# Design review: a minibinder for a Xenorhabdus DUF596 protein

The site on this DUF596 domain-containing protein from Xenorhabdus poses a mixed chemical problem. Its helices and loops set leucines and phenylalanines among very small residues, acidic side chains and a lysine. A binder has to cover nonpolar surface without stranding charged groups away from water.

Every structure and outcome here is computed, and none comes from measurement.

Target sequence: MLFSESQYKLFLEGLEGCSPSLVWAAMEAKSFGKPDFSYKDKQDYFLEFLELLLKNGRIKLAKHGEFLAGTIDEQLTRFRVAFPETEEELYDGLWFVFEECPGGIVWILESGELYWT

Starting binder, 71 residues: LTDDERRLRVPAIITRPDAEGYDPNKDPGAIKLARFFLALGLVATRITAEVVREEPDAVHFRVTFDFELIQ

Folding the sequences together gives this model.
């Protein structure tokens, strides 16, 4: 596990309601008190955070107004495969708005309300 | 922190207040991110924004943060 329980809760508290671009922006070495992250490290942290959010019922993933099909692992695998080869090709996170991105984040608020990003 | 570690660039899409899709309760993501990092002990000492594209209902920005550790 890359996230401790306390790190997960801190990130959830700070990032609830954020778009994928902003969640991605938080996946920096400085967010974890570490000296450096590779592009692969950022992907691993991003996907584990999404996994935790999905498993805890805090988000769903959706594309074109429809929730993604498949298991959590299948959905996350689509992201891992879809990431461009280089970090530069993410255009500082704009890529998450592009058609190549498998889905966006829909937050499930404690009220039960869905917050579409 | 190195220069690359101090900087963070993010996209921001800001809906114009007179647009039909405007939601005054939807906070700008840049503020949420600055607060998130502040809680981790990182202060944004400089925040700049460049207009990337203008649309009838929104303006698209690239926001750059420069962070320092809280002393």
């Amino acid at each position: 596990m890359l996230f401790s329980e306390s790190q997960y809760k801190l990130f959830l508290e700070g990032l609830e309601g954020c778009s994928p671009s902003l969640v991605w922006a938080a996946m920096e070495a400085k967010s974890f008190g570490k000296p450096d992250f590779s592009y692969k490290d950022k992907q691993d942290y991003f996907l584990e955070f999404l996994e935790l959010l999905l498993k805890n019922g805090r988000i769903k993933l959706a594309k074109h107004g429809e929730f993604l099909a498949g298991t959590i692992d299948e959905q996350l695998t689509r992201f891992r495969v879809a990431f461009p080869e280089t970090e530069e090709e993410l255009y500082d996170g704009l890529w998450f708005v592009f058609e190549e991105c498998p889905g966006g984040i829909v937050w499930i608020l404690e009220s039960g309300e869905l917050y579409w990003t | 922190l190195t220069d690359d570690e101090r900087r963070l660039r993010v996209p921001a899409i800001i809906t114009r207040p007179d647009a039909e899709g405007y939601d005054p309760n939807k906070d700008p993501g840049a503020i949420k991110l600055a607060r998130f990092f502040l809680a981790l002990g990182l202060v944004a000492t400089r925040i700049t924004a460049e207009v990337v594209r203008e649309e009838p209902d929104a303006v698209h920005f690239r926001v750059t943060f420069d962070f320092e550790l809280i002393q």

Each variant is compared with the best design so far, called the parent. Swapped positions always belong to the binder, and target residues are labelled as such.

## Leu8Ala, Lys32Val, Phe37Ile

The first variant has alanine in place of Leu8, valine in place of Lys32 and isoleucine in place of Phe37. On strand 1, Leu8 meets target Ala25 and Glu28. On the helix, Lys32 hydrogen-bonds to the target's Glu16 backbone, and Phe37 touches target Lys30.

Calculations indicate that these swaps strongly disfavor complex formation. No reliable pose emerges, perhaps because all the replacements are smaller.

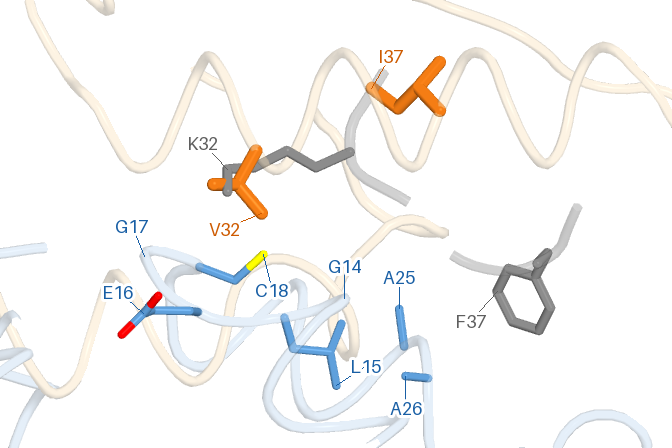
Lys32Val and Phe37Ile overlaid on the parent's pose, old side chains gray and new ones orange, with target Glu16, Cys18 and Ala26 in blue. The close-ups each come from a single predicted structure, whose polar contacts are dashed; the description keeps to bonds found in a majority of the models.

## Glu5Arg, Lys26Tyr, Leu40Val, Leu42Lys

Arginine goes in place of Glu5, tyrosine of Lys26, valine of Leu40 and lysine of Leu42. The Glu5 backbone and Leu42 contact target Lys30, Leu40 meets target Leu10 and Ser31, and Lys26 grazes target Tyr115 and Trp116.

Against the target, this makes for a much worse predicted binder. Its placement is uncertain, though added positive charge near target Lys30 may contribute.

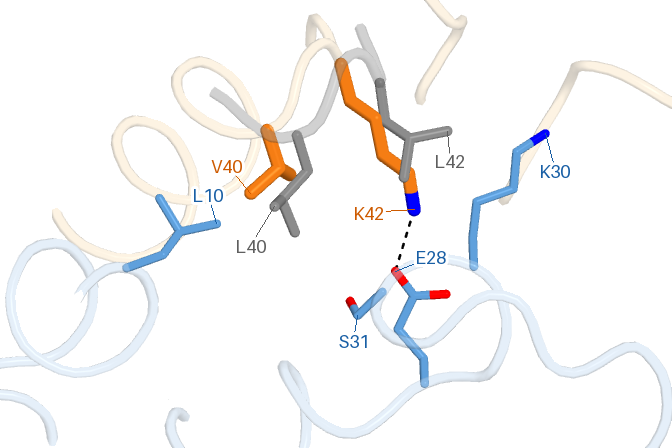
Leu42Lys and Leu40Val with target Leu10, Lys30 and Ser31.

## Pro11Gln, Lys26Tyr, Phe36Ala

This variant has glutamine in place of Pro11, tyrosine in place of loop residue Lys26 and alanine in place of Phe36. Pro11 rests on target Ser21, Gly93 and Leu94, while Phe36 covers target Phe11, Gly14, Leu15 and Ala26.

In the model, the swaps render the binder far stickier, and it becomes the parent. The pose shifts: Gln11 meets target Asp92, Ala36 keeps only target Gly14, and Tyr26 has no lasting contact. The new seating may explain the gain, but no single swap can be credited.

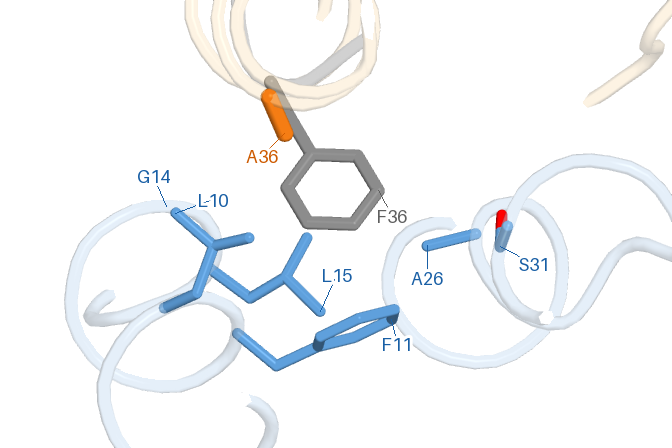
Phe36Ala with target Phe11, Gly14, Leu15 and Ala26.

## Arg6Glu, Gln11Arg, Ile13Asn

Glutamate goes in place of Arg6, arginine of Gln11 and asparagine of Ile13. Arg6 brushes target Lys30, and Gln11 touches target Asp92. Ile13 lies against target Gly93 and Leu94, its backbone hydrogen-bonded to target Ser21.

The computed comparison with the parent reads much worse, with no dependable pose. A polar asparagine plausibly suits target Leu94 poorly.

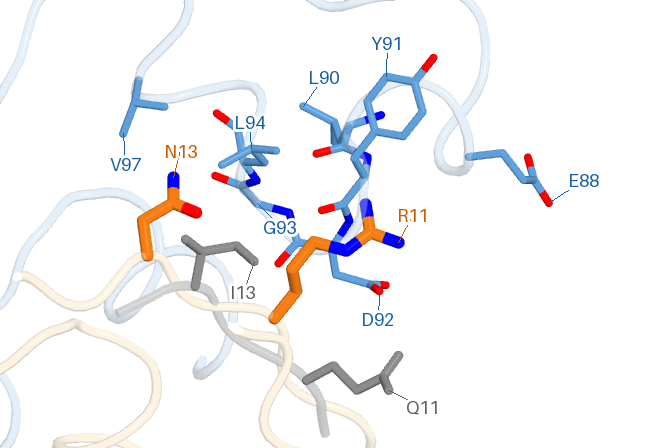
Ile13Asn and Gln11Arg overlaid on the parent's pose, with target Asp92, Gly93 and Leu94.

## Arg7Asp, Leu8Tyr, Gly29Val, Arg62His

Here aspartate stands in place of Arg7, tyrosine of Leu8, valine of Gly29 and histidine of Arg62. Leu8 contacts target Glu28 and Lys30, while Arg7 and Gly29 graze target Lys30 and Leu22, respectively. Arg62, on strand 3, forms a salt bridge with target Asp92.

With these swaps included, the binder is expected to underperform the parent badly. No clear pose results. Histidine, short and mostly neutral, probably cannot keep the salt bridge.

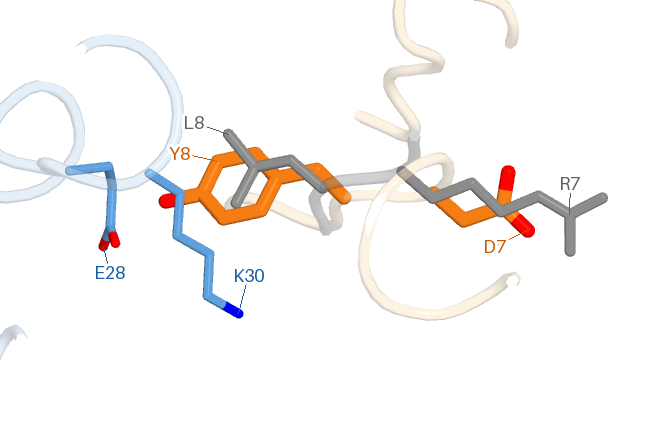
Leu8Tyr and Arg7Asp with target Glu28 and Lys30.

## Leu8Glu, Lys32Ser, Leu33Trp, Phe37Ala

Glutamate goes in place of Leu8, serine of Lys32, tryptophan of Leu33 and alanine of Phe37. Lys32 lies along target Leu15, Glu16 and Cys18, and Leu33 on target Leu22 and Ala26. Leu8 and Phe37 both touch target Glu28.

Basically, the set pushes predicted binding sharply downward. The complex is unresolved, but lost helix packing, crowding and repulsion from target Glu28 are all possible causes.

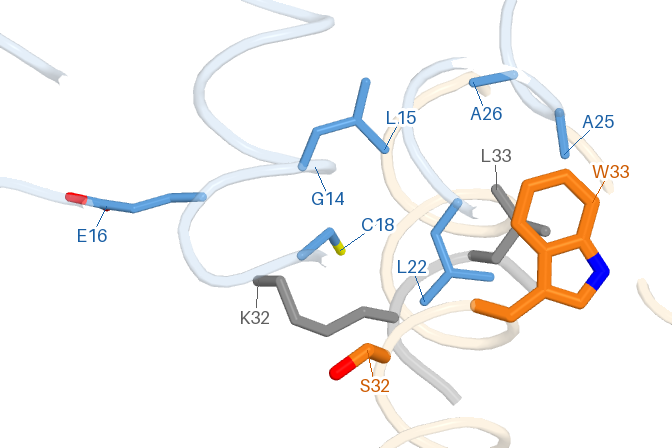
Lys32Ser and Leu33Trp with target Glu16, Cys18 and Leu22.

## Ala12Ile, Ile13Leu, Phe37Gly

Isoleucine stands in place of Ala12, leucine of Ile13 and glycine of Phe37. Ala12 skims target Ser21, Leu22, Ala25 and Asp92. Ile13 meets target Gly93 and Leu94, and Phe37 meets target Ala26 and Glu28.

Calculations indicate that this combination heavily disfavors the complex, leaving no trustworthy pose. Glycine may weaken the helix as well as removing its aromatic contact.

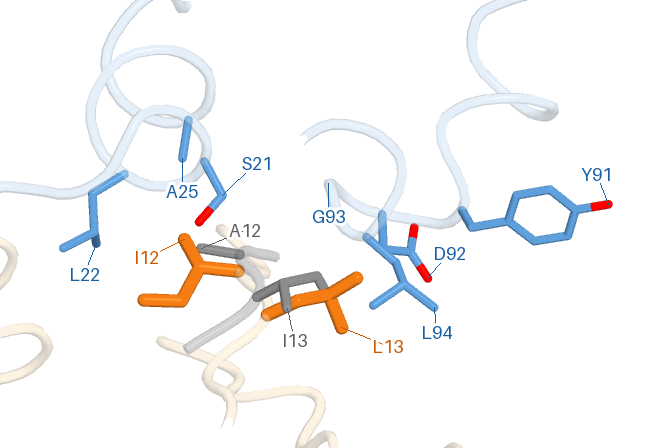
Ile13Leu and Ala12Ile with target Ser21, Leu22 and Leu94.

## Arg6Trp, Phe37His, His60Val

This variant puts tryptophan in place of Arg6, histidine in place of Phe37 and valine in place of His60. Arg6 grazes target Lys30, Phe37 covers target Ala26, and His60, on strand 3, touches target Leu94 and Val97.

The swaps make for a far worse modelled binder, with no settled placement. Nonpolar contact may be weakened on separate patches at once.

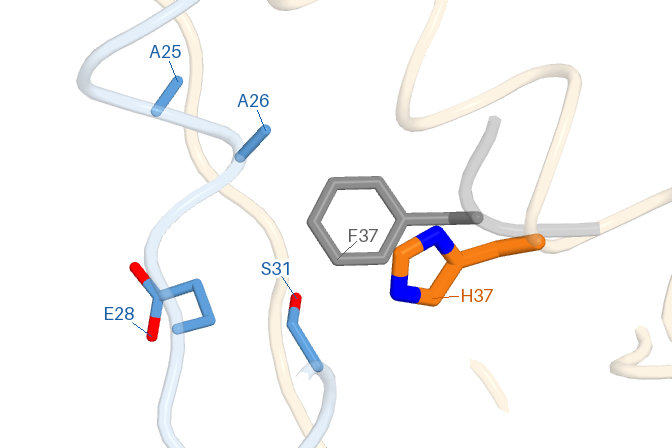
Phe37His overlaid on the parent's pose, with target Ala26 and Glu28.

## Leu8Lys, Val10Ile, Thr15Glu, Ala39Phe

Lysine goes in place of Leu8, isoleucine of Val10, glutamate of Thr15 and phenylalanine of Ala39. Together, Leu8 and Val10 cover target Ala25, Glu28 and Lys30. Thr15 just reaches target Val97, as Ala39 does target Leu10.

These swaps are predicted to render the binder much less sticky. Without a credible pose, the contacts cannot say why.

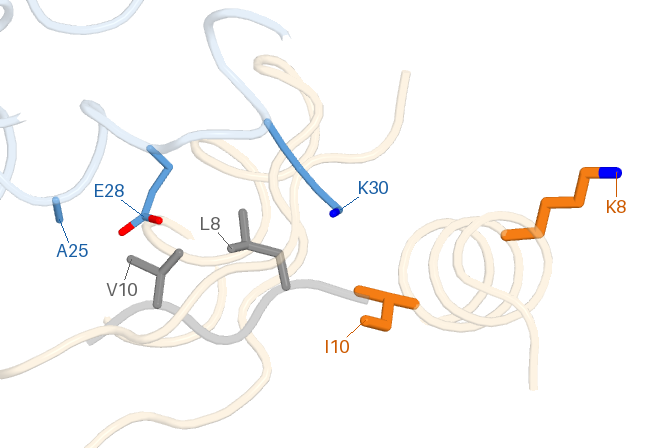
Leu8Lys and Val10Ile overlaid on the parent's pose, with target Ala25, Glu28 and Lys30.

## Leu8Val, Gln11Pro, Tyr26Asp, Arg46Ser

Valine stands in place of Leu8, proline of Gln11, aspartate of Tyr26 and serine of Arg46. Leu8 touches target Glu28 and Lys30, Gln11 touches target Asp92, and the others have no persistent partner.

Against the parent, the prediction reads about equivalent, and the swaps are not kept. Val8 loosens its contacts, Pro11 still meets target Asp92, and binder Ile13 loses its hydrogen bond. New packing, including binder Leu40 on target Phe11, may compensate.

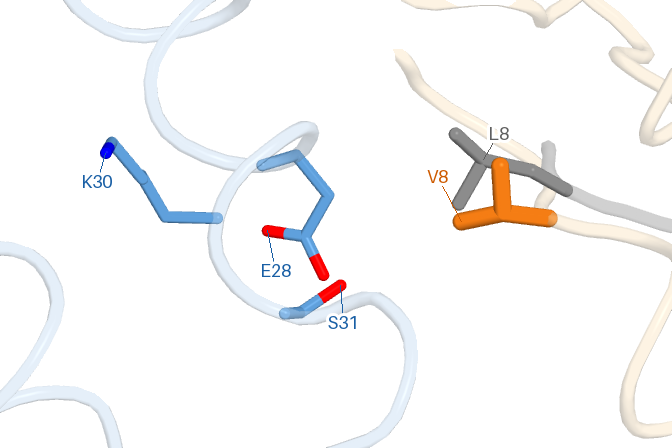
Leu8Val with target Glu28, Lys30 and Ser31.

## Val10Leu, Lys32Arg, Arg53Phe

Leucine goes in place of Val10, arginine of Lys32 and phenylalanine of Arg53. Val10 sits on target Ala25 and Glu28, Lys32 bonds to the target's Glu16 backbone, and Arg53, on strand 2, meets target Leu94.

As long as it carries this set, the binder is expected to fall far behind the parent. No firm pose appears. Positions 10 and 32 keep their chemistry, so shape may matter there, unless the loss of Arg53 is responsible.

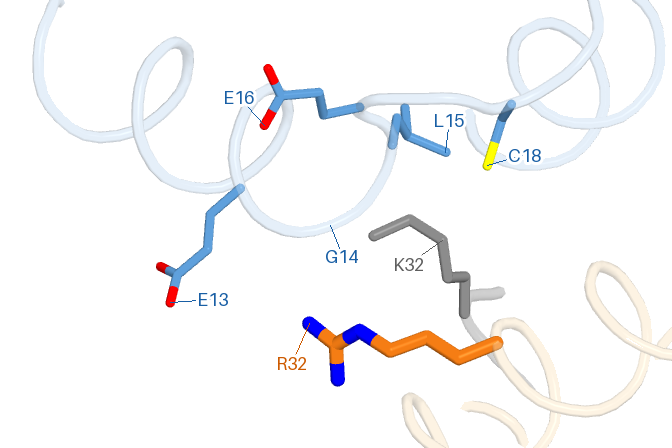
Lys32Arg with target Leu15, Glu16 and Cys18.

## Gln11Gly, Glu20Pro, Ala36Phe, Glu54Val

Glycine stands in place of Gln11, proline of Glu20, phenylalanine of Ala36 and valine of Glu54. Gln11 touches target Asp92 and Ala36 touches target Gly14, while neither glutamate holds a contact.

In short, the swaps push computed binding far downward. Phe36 regains its original patch, and the Gly11 backbone hydrogen-bonds to target Ser21 and Asp92. However, the pose shifts, binder Ile13 loses its hydrogen bond, and binder Phe37 and Phe67 return to target Lys30. This suggests a slide toward the starting arrangement.

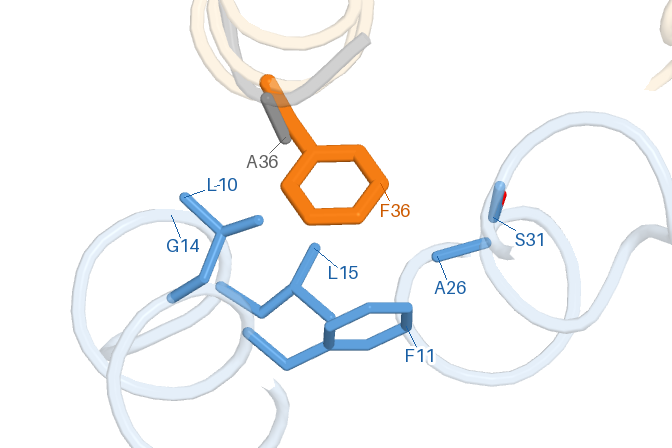
Ala36Phe with target Phe11, Gly14, Leu15 and Ala26.

## Ile13Ala, Phe37Met, Ala39Ser

Alanine goes in place of Ile13, methionine of Phe37 and serine of Ala39. Ile13 covers target Gly93 and Leu94, Phe37 covers target Ala26 and Glu28, and Ala39 brushes target Leu10.

Calculations indicate that the set strongly disfavors association. The pose is undetermined, but alanine probably cannot fill the space that isoleucine occupies.

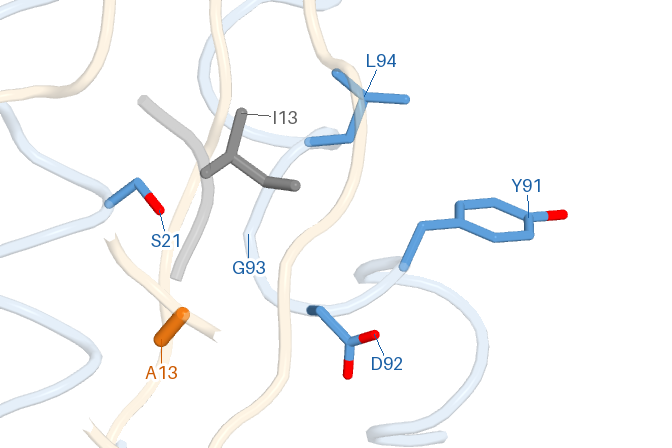
Ile13Ala overlaid on the parent's pose, with target Ser21, Gly93 and Leu94.

## Gln11Tyr, Glu20Asp, Ala36Phe, Leu42Trp

Tyrosine stands in place of Gln11, aspartate of Glu20, phenylalanine of Ala36 and tryptophan of Leu42. Gln11, Ala36 and Leu42 touch target Asp92, Gly14 and Lys30, respectively. Glu20, in a loop, has no stable contact.

Against the target, this makes for a better predicted binder, which becomes the parent. Tyr11 and Trp42 keep their predecessors' partners, and Phe36 spans target Phe11, Gly14, Leu15 and Ala26, this time without a pose shift. Fuller nonpolar coverage may help, although the contrast with the Gly11 variant suggests that the value of Phe36 depends on its companions.

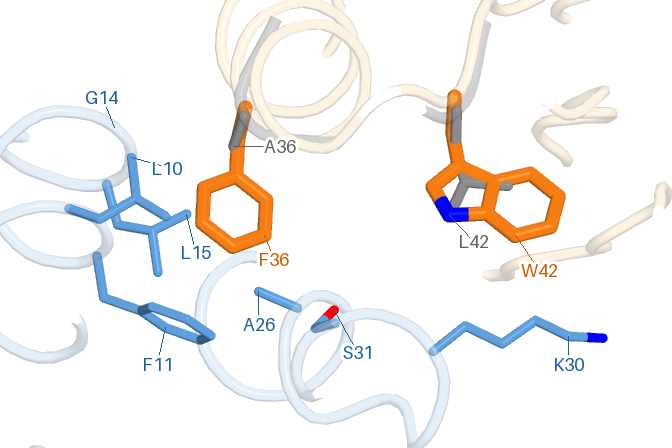
Ala36Phe and Leu42Trp with target Phe11, Leu15 and Lys30.

## Tyr11Asn, Thr15Met, Arg53Tyr

Asparagine goes in place of Tyr11, methionine of Thr15 and tyrosine of Arg53. Tyr11 meets target Asp92, Thr15 grazes target Val97, and Arg53 lies on target Leu94 and Phe98.

In the model, the binder is about as sticky as before, and the parent stays. Asn11 retains target Asp92, Tyr53 retains only target Leu94, and Met15 finds no regular partner. Position 11 apparently does not need a ring.

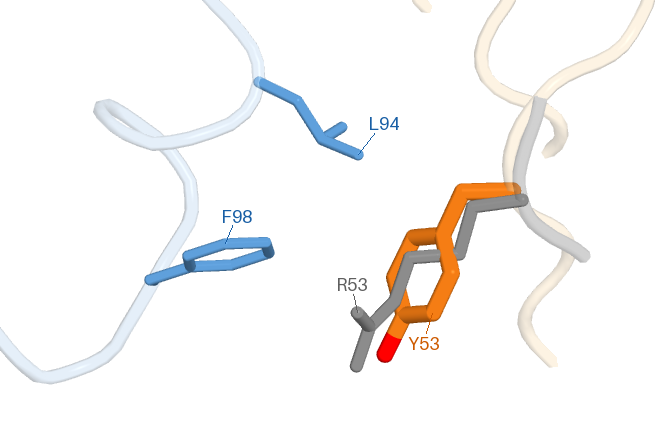
Arg53Tyr with target Leu94 and Phe98.

## Tyr26Arg, Ala30Val, Phe37Tyr, Trp42Phe

Arginine stands in place of Tyr26, valine of Ala30, tyrosine of Phe37 and phenylalanine of Trp42. Phe37 contacts target Ala26 and Glu28, Trp42 contacts target Lys30, and the others lack lasting contacts.

The computed comparison reads roughly level, so the parent is retained. Tyr37 stays on target Ala26 and hydrogen-bonds to target Ser31 and the target's Ala25 backbone, while Phe42 still meets target Lys30. The new bonds may only repay the cost of taking a hydroxyl out of water.

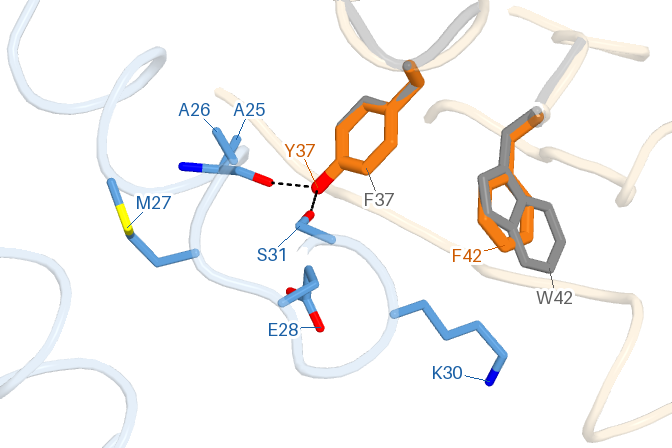
Phe37Tyr and Trp42Phe with target Ala25, Ala26, Lys30 and Ser31.

## Phe36Leu, Ala49Ser, Thr64Ile

Leucine goes in place of Phe36, serine of Ala49 and isoleucine of Thr64. Only Phe36 is steadily engaged, on target Phe11, Gly14, Leu15 and Ala26.

With these swaps, the binder is expected to track the parent closely, and they are not carried forward. Leu36 meets target Leu10, Phe11 and Leu15, and binder Leu40 gains target Phe11. Aliphatic packing seems able to substitute for the ring.

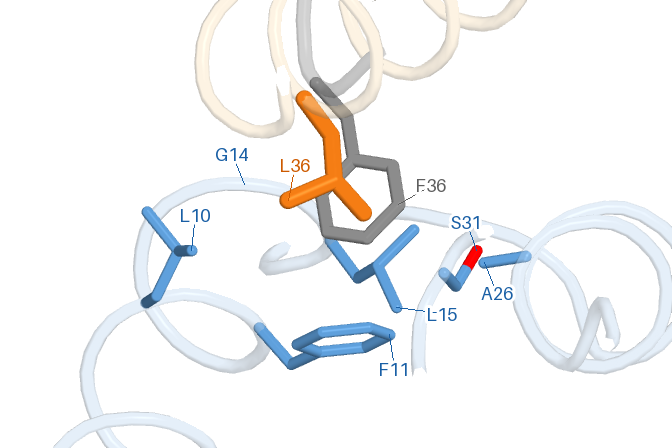
Phe36Leu with target Leu10, Phe11 and Leu15.

## Arg6Leu, Tyr11Pro, Phe36Leu, Val43Glu

Leucine stands in place of both Arg6 and Phe36, proline in place of Tyr11 and glutamate in place of Val43. Tyr11 touches target Asp92, and Phe36 covers the patch around target Phe11. Arg6 and Val43 hold no consistent contact.

Overall, the set pushes predicted binding steeply downward, with no convincing pose. Pro11 and Leu36 each appear in a neutral variant, so their combination or the other swaps may be responsible.

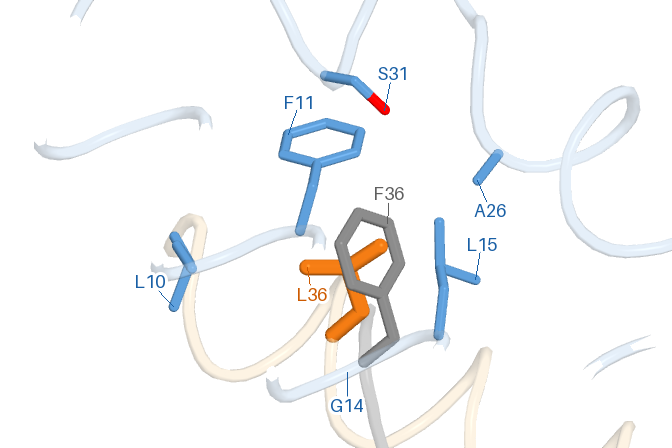
Phe36Leu with target Phe11, Gly14 and Ala26.

## Arg7Leu, Val10Leu, Ile14Glu, Leu40Phe

Leucine goes in place of both Arg7 and Val10, glutamate in place of Ile14 and phenylalanine in place of Leu40. The Arg7 backbone bonds to target Lys30, and Val10 meets target Ala25 and Glu28. Ile14 rests on target Leu22, and Leu40 on target Leu10 and Ser31.

Calculations indicate that these swaps strongly disfavor complex formation. Phe40 adds target Phe11, but Leu7, Leu10 and Glu14 disengage. Binder Tyr11 also leaves target Asp92, and binder Ile13 loses its hydrogen bond. The loosening of strand 1 probably outweighs any gain on the helix.

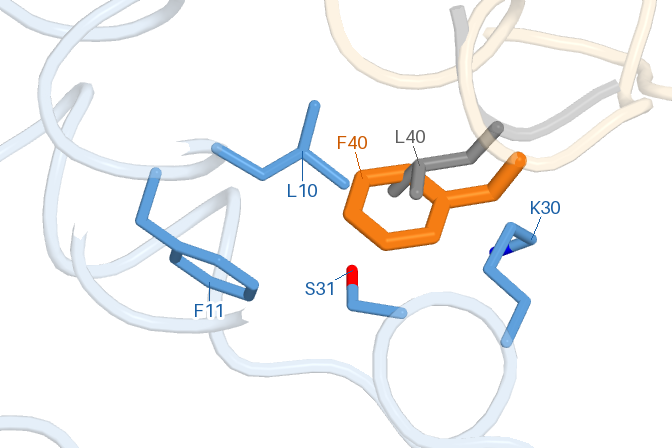
Leu40Phe with target Leu10, Phe11 and Ser31.

## The resulting design

The best design is the Gln11Tyr, Glu20Asp, Ala36Phe, Leu42Trp variant, which has a confidently modelled interface and is predicted to bind far better than the start. It differs from the start at Tyr11, Asp20, Tyr26 and Trp42.

Final sequence: LTDDERRLRVYAIITRPDADGYDPNYDPGAIKLARFFLALGWVATRITAEVVREEPDAVHFRVTFDFELIQ

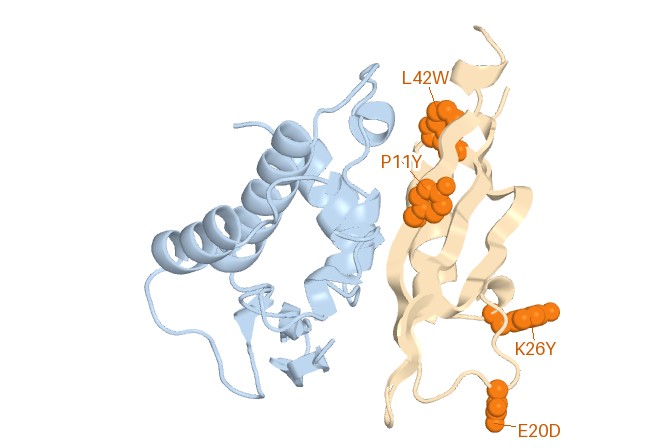
The final complex, with the target pale blue, the binder pale orange and side chains that differ from the start as orange spheres.

## What the target wants

The predictions favor a closely seated strand 1 with aliphatic side chains: Leu8 and Val10 around target Glu28, Ile13 on target Gly93 and Leu94, and Ile14 on target Leu22. The backbones of binder Arg7 and Ile13 add hydrogen bonds to target Lys30 and Ser21. Beside target Asp92, position 11 accepts tyrosine, glutamine or asparagine, while proline gives mixed results.

On the binder's helix, they favor keeping Lys32 along target Glu16, with Leu33 and Leu40 supplying nonpolar contact and phenylalanine or tyrosine at 37 over target Ala26. Position 36 takes phenylalanine or leucine against target Phe11 and Leu15, provided the pose holds. The other strands offer an aromatic residue at 42 to target Lys30, Arg53 and His60 to target Leu94, and the positive charge of Arg62 to target Asp92.

The predictions disfavor variants that replace Ile13 or Lys32, enlarge Val10, put charge at 8 or 14, or give 37 a residue other than phenylalanine or tyrosine. Because every variant combines several swaps, each of these preferences remains an inference.